# Minibinder variants against a bacterial DUF433 domain-containing protein

Target, a DUF433 domain-containing protein: MTEQKLLEKITFDTQIFDGKPIVCGRRLAIEHILGMLAAGDTIETLLEAYPWLEREDVQACLVYKNN

Starting binder: SRQARNYRLIALLHVAAARVLAERGGMSKKDANARFQDRFMEALSKASPDITPEEIKQEAIRAIKQIQPSISEEQIREAVSRVPP

Backbone model:
């Protein structure tokens, strides 16, 4: 999947977290995902906590951070 | 750091909430997770940026009880208390 296609998973809604970047239109900001991984926990914990989340969604967050 | 610990706590509370709602609340784990995330994350979006781990746990307790009032507060608190800050 291209970076452009991955970045389409990251959107903004002014009514959700004051327009912070969110994943798949859900009430989940990329900082929640990236911050949890930075704390040293695993992607498996993220996928359990957010069962709709796919590994490509996590990749999209990482791509967005590096833009 | 405090912010990283909060993000980890938030994720682990989703796991715990889905478990107690599925085991005690008569719904699938997938449905429980979806309902909890919607309510819990909305409440957190309105919270002070200085929110403490204890306040985060209280928001989770409130969300679980709103989703399924029939689960006793004691059962909810026990499930939430096992989640480390």
């Amino acid at each position: 999947m291209t970076e452009q296609k991955l970045l389409e998973k990251i959107t903004f809604d002014t009514q959700i977290f004051d327009g912070k970047p969110i994943v798949c239109g859900r009430r989940l900001a990329i900082e929640h995902i990236l911050g949890m991984l930075a704390a040293g926990d695993t992607i498996e914990t993220l996928l359990e906590a957010y069962p709709w989340l796919e590994r490509e969604d996590v990749q999209a967050c990482l791509v967005y951070k590096n833009n | 750091s405090r912010q990283a610990r909060n993000y980890r706590l938030i994720a682990l509370l989703h796991v715990a909430a889905a478990r107690v709602l599925a085991e005690r609340g008569g719904m699938s784990k997938k449905d429980a997770n979806a309902r909890f995330q919607d309510r819990f994350m909305e409440a957190l979006s309105k919270a002070s940026p200085d929110i403490t781990p204890e306040e985060i746990k209280q928001e989770a307790i409130r969300a679980i009880k709103q989703i399924q009032p029939s689960i006793s507060e004691e059962q909810i608190r026990e499930a939430v208390s096992r989640v480390p800050p």

All structures and binding effects here are predicted by computation, and none is measured in the laboratory.

## 1. Tyr7Ala

Given Tyr7Ala, the mutant is expected to fall far short of its parent, the starting design, in binding the target. Tyr7, on binder helix 1, hydrogen-bonds to target Glu31 and lies against a helical patch made of that residue, His32, Gly35 and Met36. Alanine has neither the ring nor the hydroxyl, and the mutant cannot be placed reliably on the target. The starting interface seems to depend on this side chain, and Tyr7 stays.

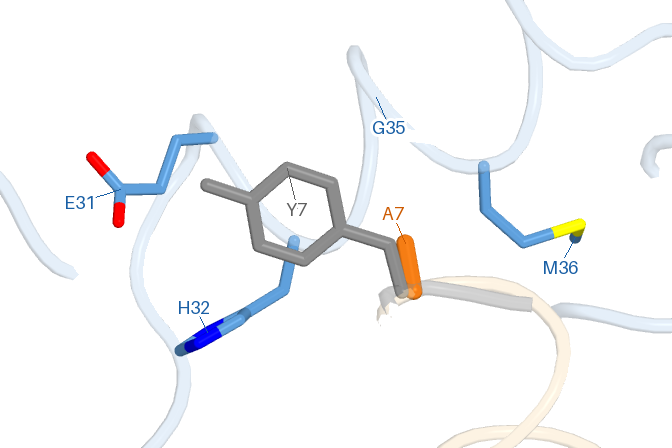
Tyr7Ala laid onto the parent's pose, with the old side chain gray, the new one orange, and target Glu31, His32, Gly35 and Met36 blue. Throughout, dashed lines are the polar contacts of just the one model drawn; the text counts only contacts that most of the models share.

## 2. His14Asp/Asn33Asp

In terms of binding, His14Asp/Asn33Asp is predicted to make the binder far inferior to the parent. His14, on binder helix 1, rests against target Ala49 and Tyr50. Asn33, on binder helix 2, hydrogen-bonds to the backbone of target Ala49 and touches Pro51. No dependable bound arrangement emerges with the aspartates. Two negative charges may be poorly tolerated beside this largely nonpolar patch and target Glu48, but the mutant does not separate their effects. Both are dropped.

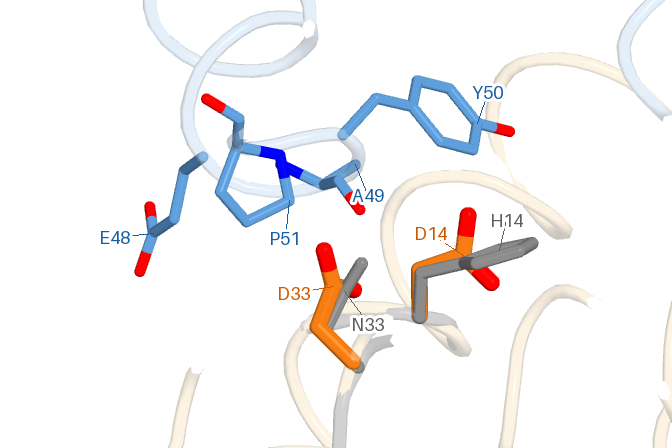
His14Asp/Asn33Asp laid onto the parent's pose beside target Glu48, Ala49, Tyr50 and Pro51.

## 3. His14Val

Following His14Val, the modelled complex is much less stable, so His14 remains. Valine adds no charge, yet the binder's placement is again uncertain. A short, branched side chain probably cannot cover target Ala49 and Tyr50 as the flat imidazole ring does, which suggests that hydrophobicity alone is not enough here.

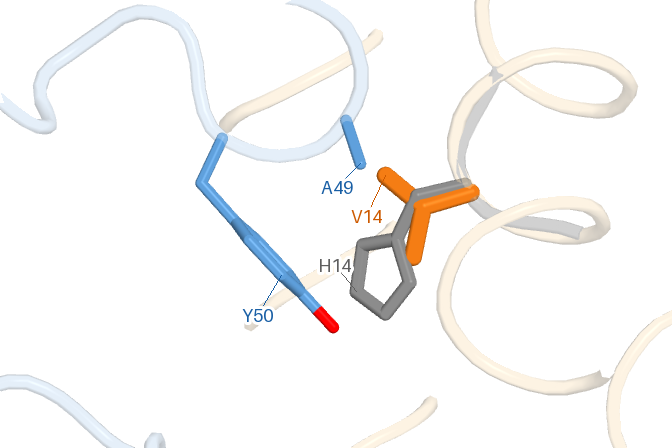
His14Val superimposed on the parent's pose, with target Ala49 and Tyr50.

## 4. Tyr7Phe

Tyr7Phe is computed to be strongly unfavorable for binding. Phenylalanine keeps the ring that covers the target helix in the parent, but lacks the hydroxyl needed for a side-chain hydrogen bond to target Glu31. Even this small change leaves the binding mode unresolved. The likely reading is that the hydrogen bond matters in the starting design, which continues as the parent.

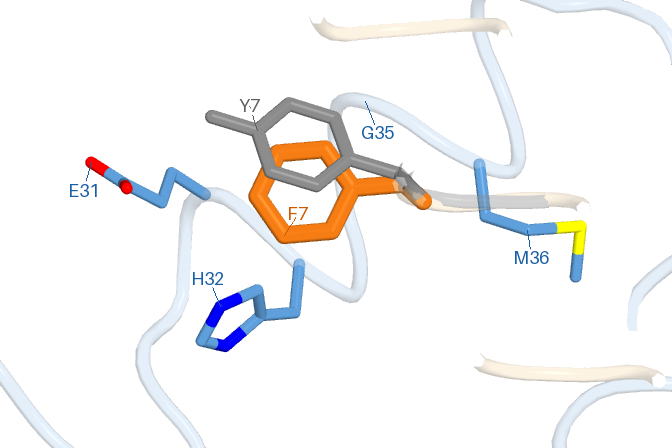
Tyr7Phe laid onto the parent's pose against target Glu31, His32, Gly35 and Met36.

## 5. Gln37Gly/Asp38Phe

The Gln37Gly/Asp38Phe mutant is one to drop, as it is predicted to bind far worse. On binder helix 2, Gln37 hydrogen-bonds to target Trp52 and the Arg27 backbone while leaning on Tyr50. Binder Asp38 forms a salt bridge with the same arginine. Neither replacement can make these polar interactions, and glycine also tends to destabilize helices. The mutant has no well-defined position on the target, and either mutation could be responsible.

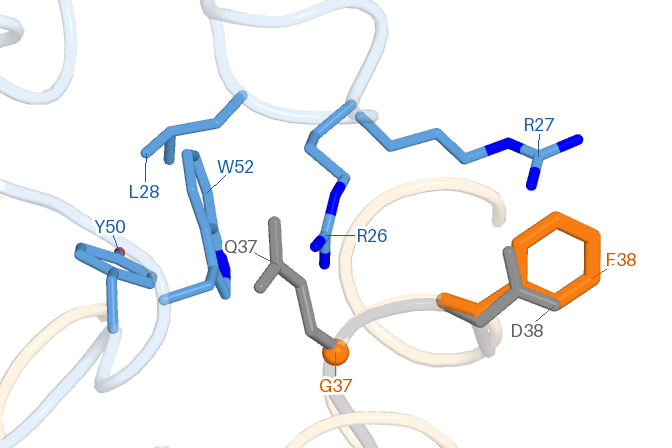
Gln37Gly/Asp38Phe overlaid on the parent's pose, with target Arg26, Arg27, Leu28, Tyr50 and Trp52.

## 6. Asn33Phe

With Asn33Phe, predicted affinity for the target decreases sharply. The binder's asparagine hydrogen-bonds to the backbone of target Ala49 and sits against Pro51. Phenylalanine cannot supply that bond and may be too bulky for the site, although the modelled complex is too uncertain to tell which matters more. Asn33 is retained.

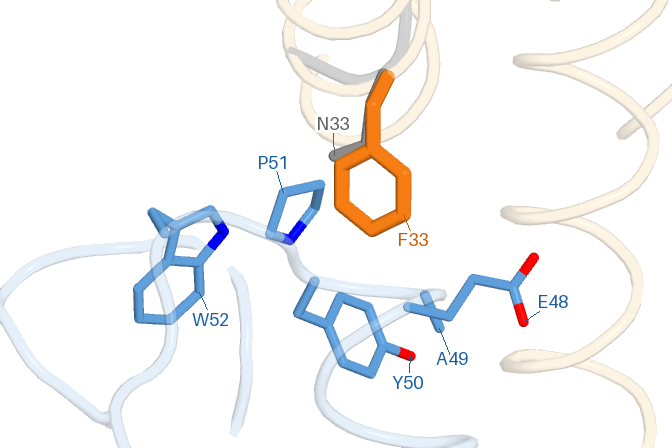
Asn33Phe laid onto the parent's pose near target Glu48 through Trp52.

## 7. Ser45Glu

Given Ser45Glu, the mutant is expected to surpass the parent by a wide margin in binding the target. Ser45, on binder helix 2, contacts only target Phe17. Glutamate reaches both Ile16 and Phe17 in this target loop, hydrogen-bonds to the Phe17 backbone and forms a salt bridge with target Arg27. Binder Glu42 loses its own salt bridge to that arginine. The exchange probably pays because a single carboxylate now engages two stretches of target loop. This mutant becomes the parent.

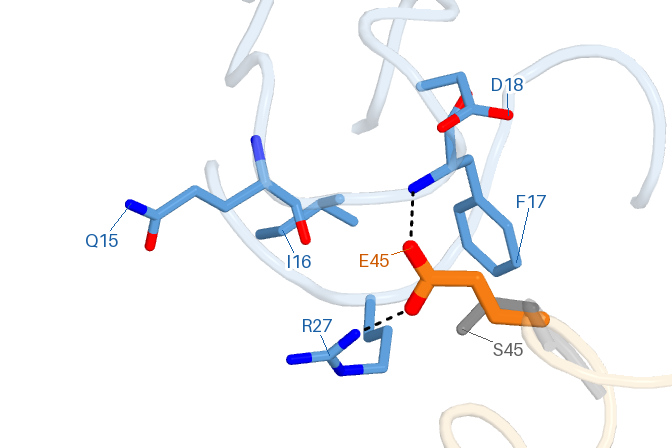
Ser45Glu with target Gln15, Ile16, Phe17, Asp18 and Arg27.

## 8. His14Asn

His14Asn makes the binder inferior to the new parent in predicted binding. Asparagine still touches target Ala49 but loses histidine's packing against Tyr50. Elsewhere, binder Ala4 parts from target Ala39, and binder Met41 from target Arg27. An amide can imitate some of histidine's hydrogen bonding, so the loss points to ring surface as the useful feature. His14 stays.

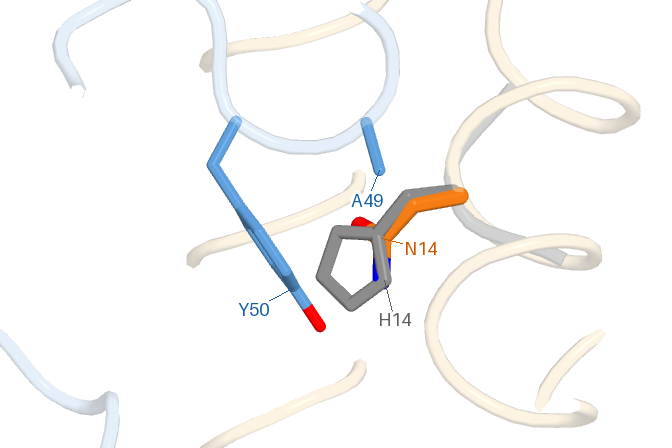
His14Asn beside target Ala49 and Tyr50.

## 9. Gln37His/Glu45Asp

Following Gln37His/Glu45Asp, the complex is predicted to be more stable. In this parent, binder Gln37 touches target Tyr50 and hydrogen-bonds to Trp52. Histidine keeps the Tyr50 contact and bonds to the backbone of target Arg27 instead. The shorter Asp45 preserves the bond to the target Phe17 backbone and the Arg27 salt bridge, but gives up Ile16. Binder Ala4 also loses contact with target Ala39.

Both new side chains have fewer rotatable bonds, which may lower the cost of fixing them in place, though neither can be credited alone. Both are carried forward.

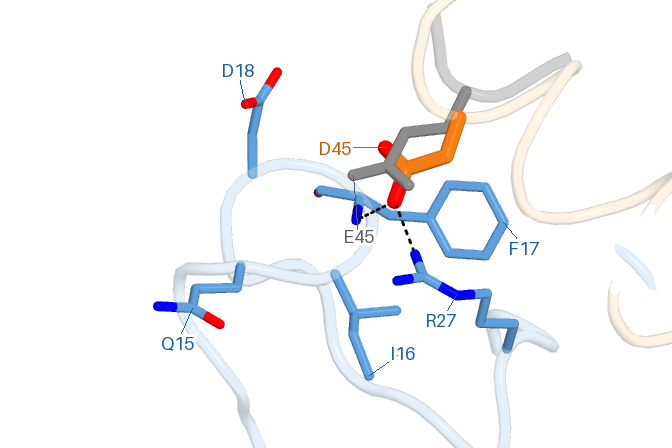
Glu45Asp with target Gln15, Ile16, Phe17, Asp18 and Arg27.

## 10. Met41Thr

The computed effect of Met41Thr on binding is highly unfavorable. Met41 extends from binder helix 2 to target Arg27 and His32, whereas threonine reaches only Arg27. Target His32 picks up a backbone hydrogen bond with binder Tyr7 and a contact with binder Ile10, but these evidently do not compensate. Methionine's long, nonpolar chain probably fills space that a short, polar one cannot, and the parent keeps it.

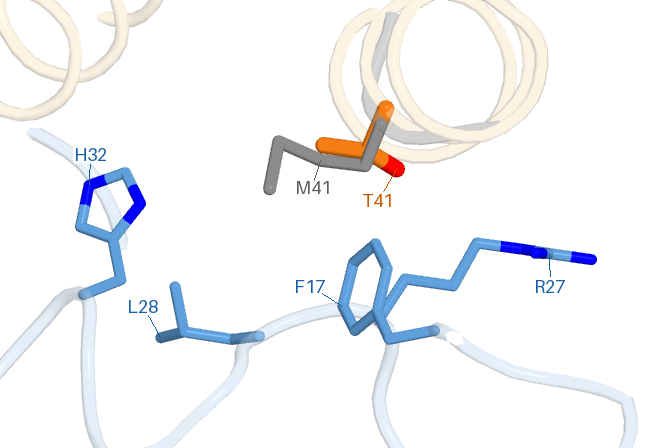
Met41Thr among target Phe17, Arg27, Leu28 and His32.

## 11. Asp45Ala

The Asp45Ala mutant is dropped, since it is expected to bind worse. Alanine still touches target Phe17 but loses both the hydrogen bond to its backbone and the salt bridge with target Arg27. A new contact between binder Arg8 and target Ala39 does not make up the difference. Together with Ser45Glu, this suggests that the carboxylate is what makes position 45 valuable.

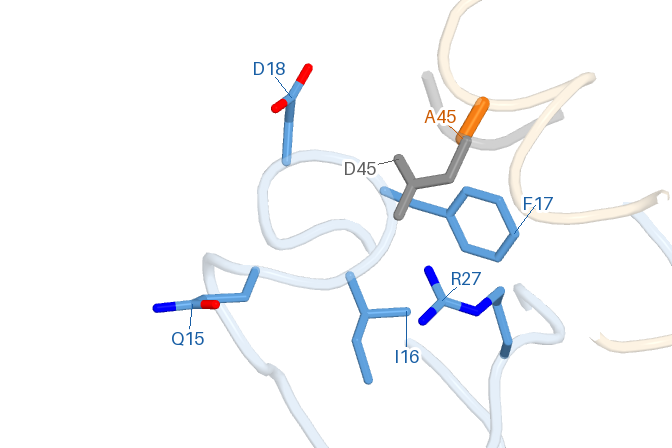
Asp45Ala near target Gln15 through Asp18, and Arg27.

## 12. Tyr7Ala

With Tyr7Ala made in the current parent, modelled affinity increases greatly. Alanine gives up the hydrogen bond and packing with target Glu31 but stays against His32 and Gly35. Its neighbors on helix 1 adjust: binder Ala4 gains target Gly35 and Ala39, while binder Arg8 trades packing against target Asp41 for Met36 and keeps its Asp41 salt bridge.

The same mutation is very damaging in mutant 1, whose parent differs only at positions 37 and 45. Plausibly, tyrosine is a needed anchor while helix 2 is poorly secured, but with His37 and Asp45 in place a small residue lets helix 1 fit more snugly. Ala7 joins the parent.

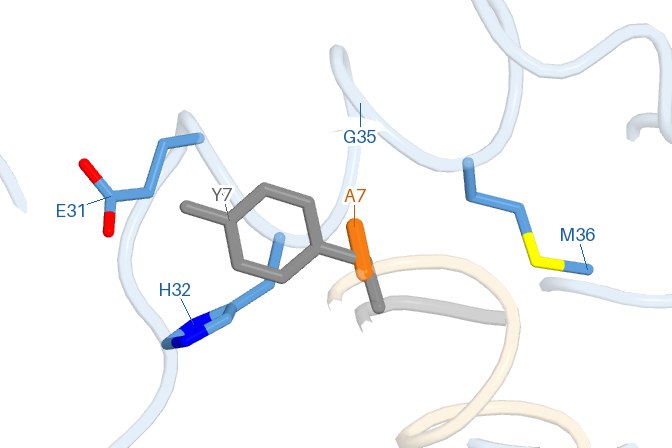
Tyr7Ala facing target Glu31, His32, Gly35 and Met36.

## 13. His14Asn

For binding the target, His14Asn is predicted to leave the binder far inferior to the Ala7 parent. As before, asparagine holds target Ala49 and loses Tyr50. The disturbance also spreads to binder helix 2, where His37 loses its bond to the target Arg27 backbone and its contact with Leu28, and Met41 separates from target Phe17. The penalty is larger than in mutant 8, perhaps because the binder relies more on His14 once Tyr7 is gone. The mutation is discarded.

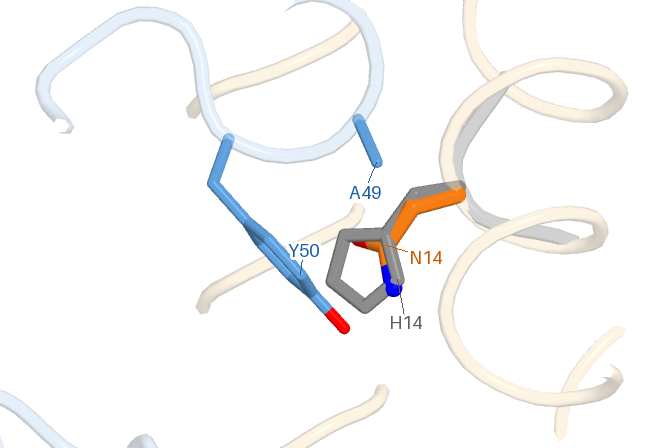
His14Asn next to target Ala49 and Tyr50.

## 14. Met41Gln

Following Met41Gln, the computed complex is far less stable. In the parent, Met41 nestles among target Phe17, Arg27 and His32, while the mutant yields no trustworthy bound structure. Glutamine is about as long as methionine but ends in a polar amide. Since threonine also fares badly, the site appears to need nonpolar character, and length alone does not suffice. Met41 stays.

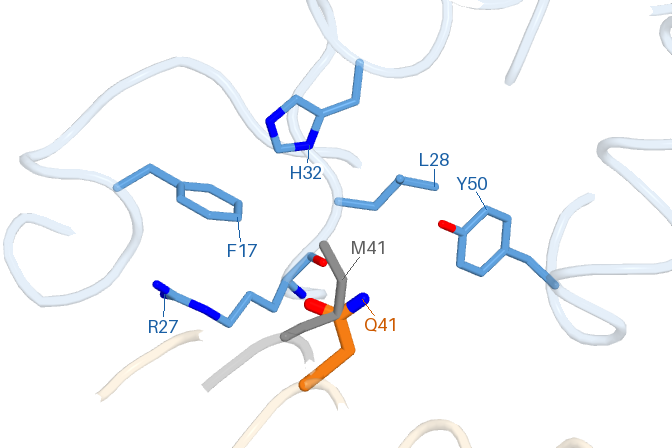
Met41Gln laid onto the parent's pose, with target Phe17, Arg27, Leu28, His32 and Tyr50.

## 15. Arg8Lys/Ile10Leu

Arg8Lys/Ile10Leu is predicted to be very unfavorable for binding. On binder helix 1, lysine keeps arginine's salt bridge with target Asp41 and its Met36 contact, but lies against Asp41 in place of Ala39. Binder Ile10 only grazes target His32 and Tyr50, and leucine makes fuller contact with His32. Meanwhile, binder Met41 loses that histidine and binder Ala11 loses target Tyr50.

Leucine may compete with Met41, but these modest shifts do not clearly explain so large a loss, and neither mutation is tested alone. Neither is kept.

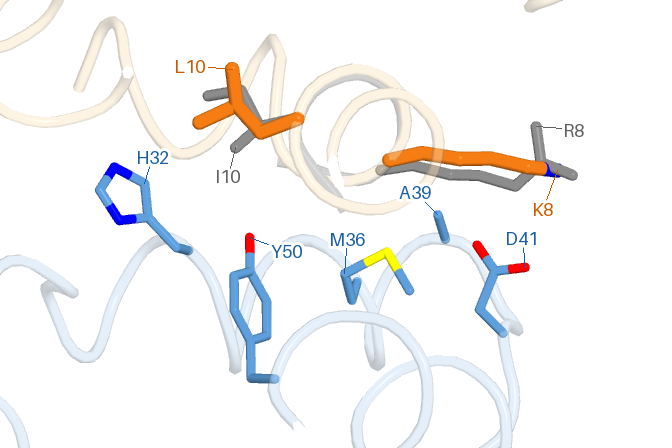
Arg8Lys/Ile10Leu with target His32, Met36, Ala39, Asp41 and Tyr50.

## 16. Ala7Tyr/His14Asn

The Ala7Tyr/His14Asn mutant is set aside, with weaker predicted binding than the parent. Tyrosine regains its hydrogen bond to target Glu31, but binder Ala4 loses target Gly35 and Ala39, and binder Arg8 shifts its packing from target Met36 back to Asp41. Asn14 hardly reaches target Ala49 or Tyr50. The penalty is smaller than for His14Asn alone in this parent, which fits the idea that Tyr7 helps when the interface is weakened elsewhere.

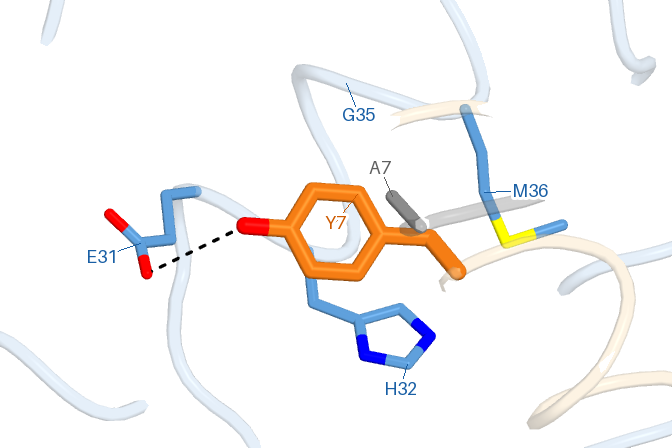
Ala7Tyr against target Glu31, His32, Gly35 and Met36.

## Final design and target preferences

The best design is mutant 12, which carries Tyr7Ala/Gln37His/Ser45Asp and is predicted to bind far better than the start.

Final binder: SRQARNARLIALLHVAAARVLAERGGMSKKDANARFHDRFMEALDKASPDITPEEIKQEAIRAIKQIQPSISEEQIREAVSRVPP

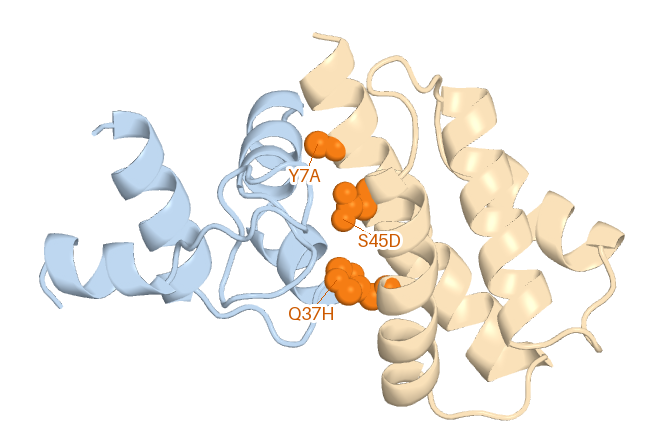
The whole final complex, with the target pale blue, the binder pale orange, and the side chains that differ from the start as orange spheres.

On binder helix 2, the predictions favor a carboxylate at 45 to link the target Phe17 backbone with Arg27, and a long, nonpolar methionine at 41 among target Phe17, Arg27 and His32. They also favor side chains that hydrogen-bond to the target backbone: Asn33 to Ala49, and His37, which arrives together with Asp45, to Arg27.

On binder helix 1, they favor the His14 ring against target Ala49 and Tyr50, with Ala11 and Val15 adding nonpolar contact and Arg8 pairing with target Asp41. Position 7 depends on context. Tyrosine is preferred in the weaker interfaces, but alanine is preferred once His14, His37 and Asp45 are all present. In that final complex, binder Ala4 and Ala7 sit against target Gly35, and binder Gln3 hydrogen-bonds to target Glu31.

The predictions argue against smaller, ringless residues at 14, polar residues at 41, phenylalanine at 33 and removing the charge at 45. They also disfavor Gln37Gly/Asp38Phe and the seemingly conservative Arg8Lys/Ile10Leu, each judged only as a pair.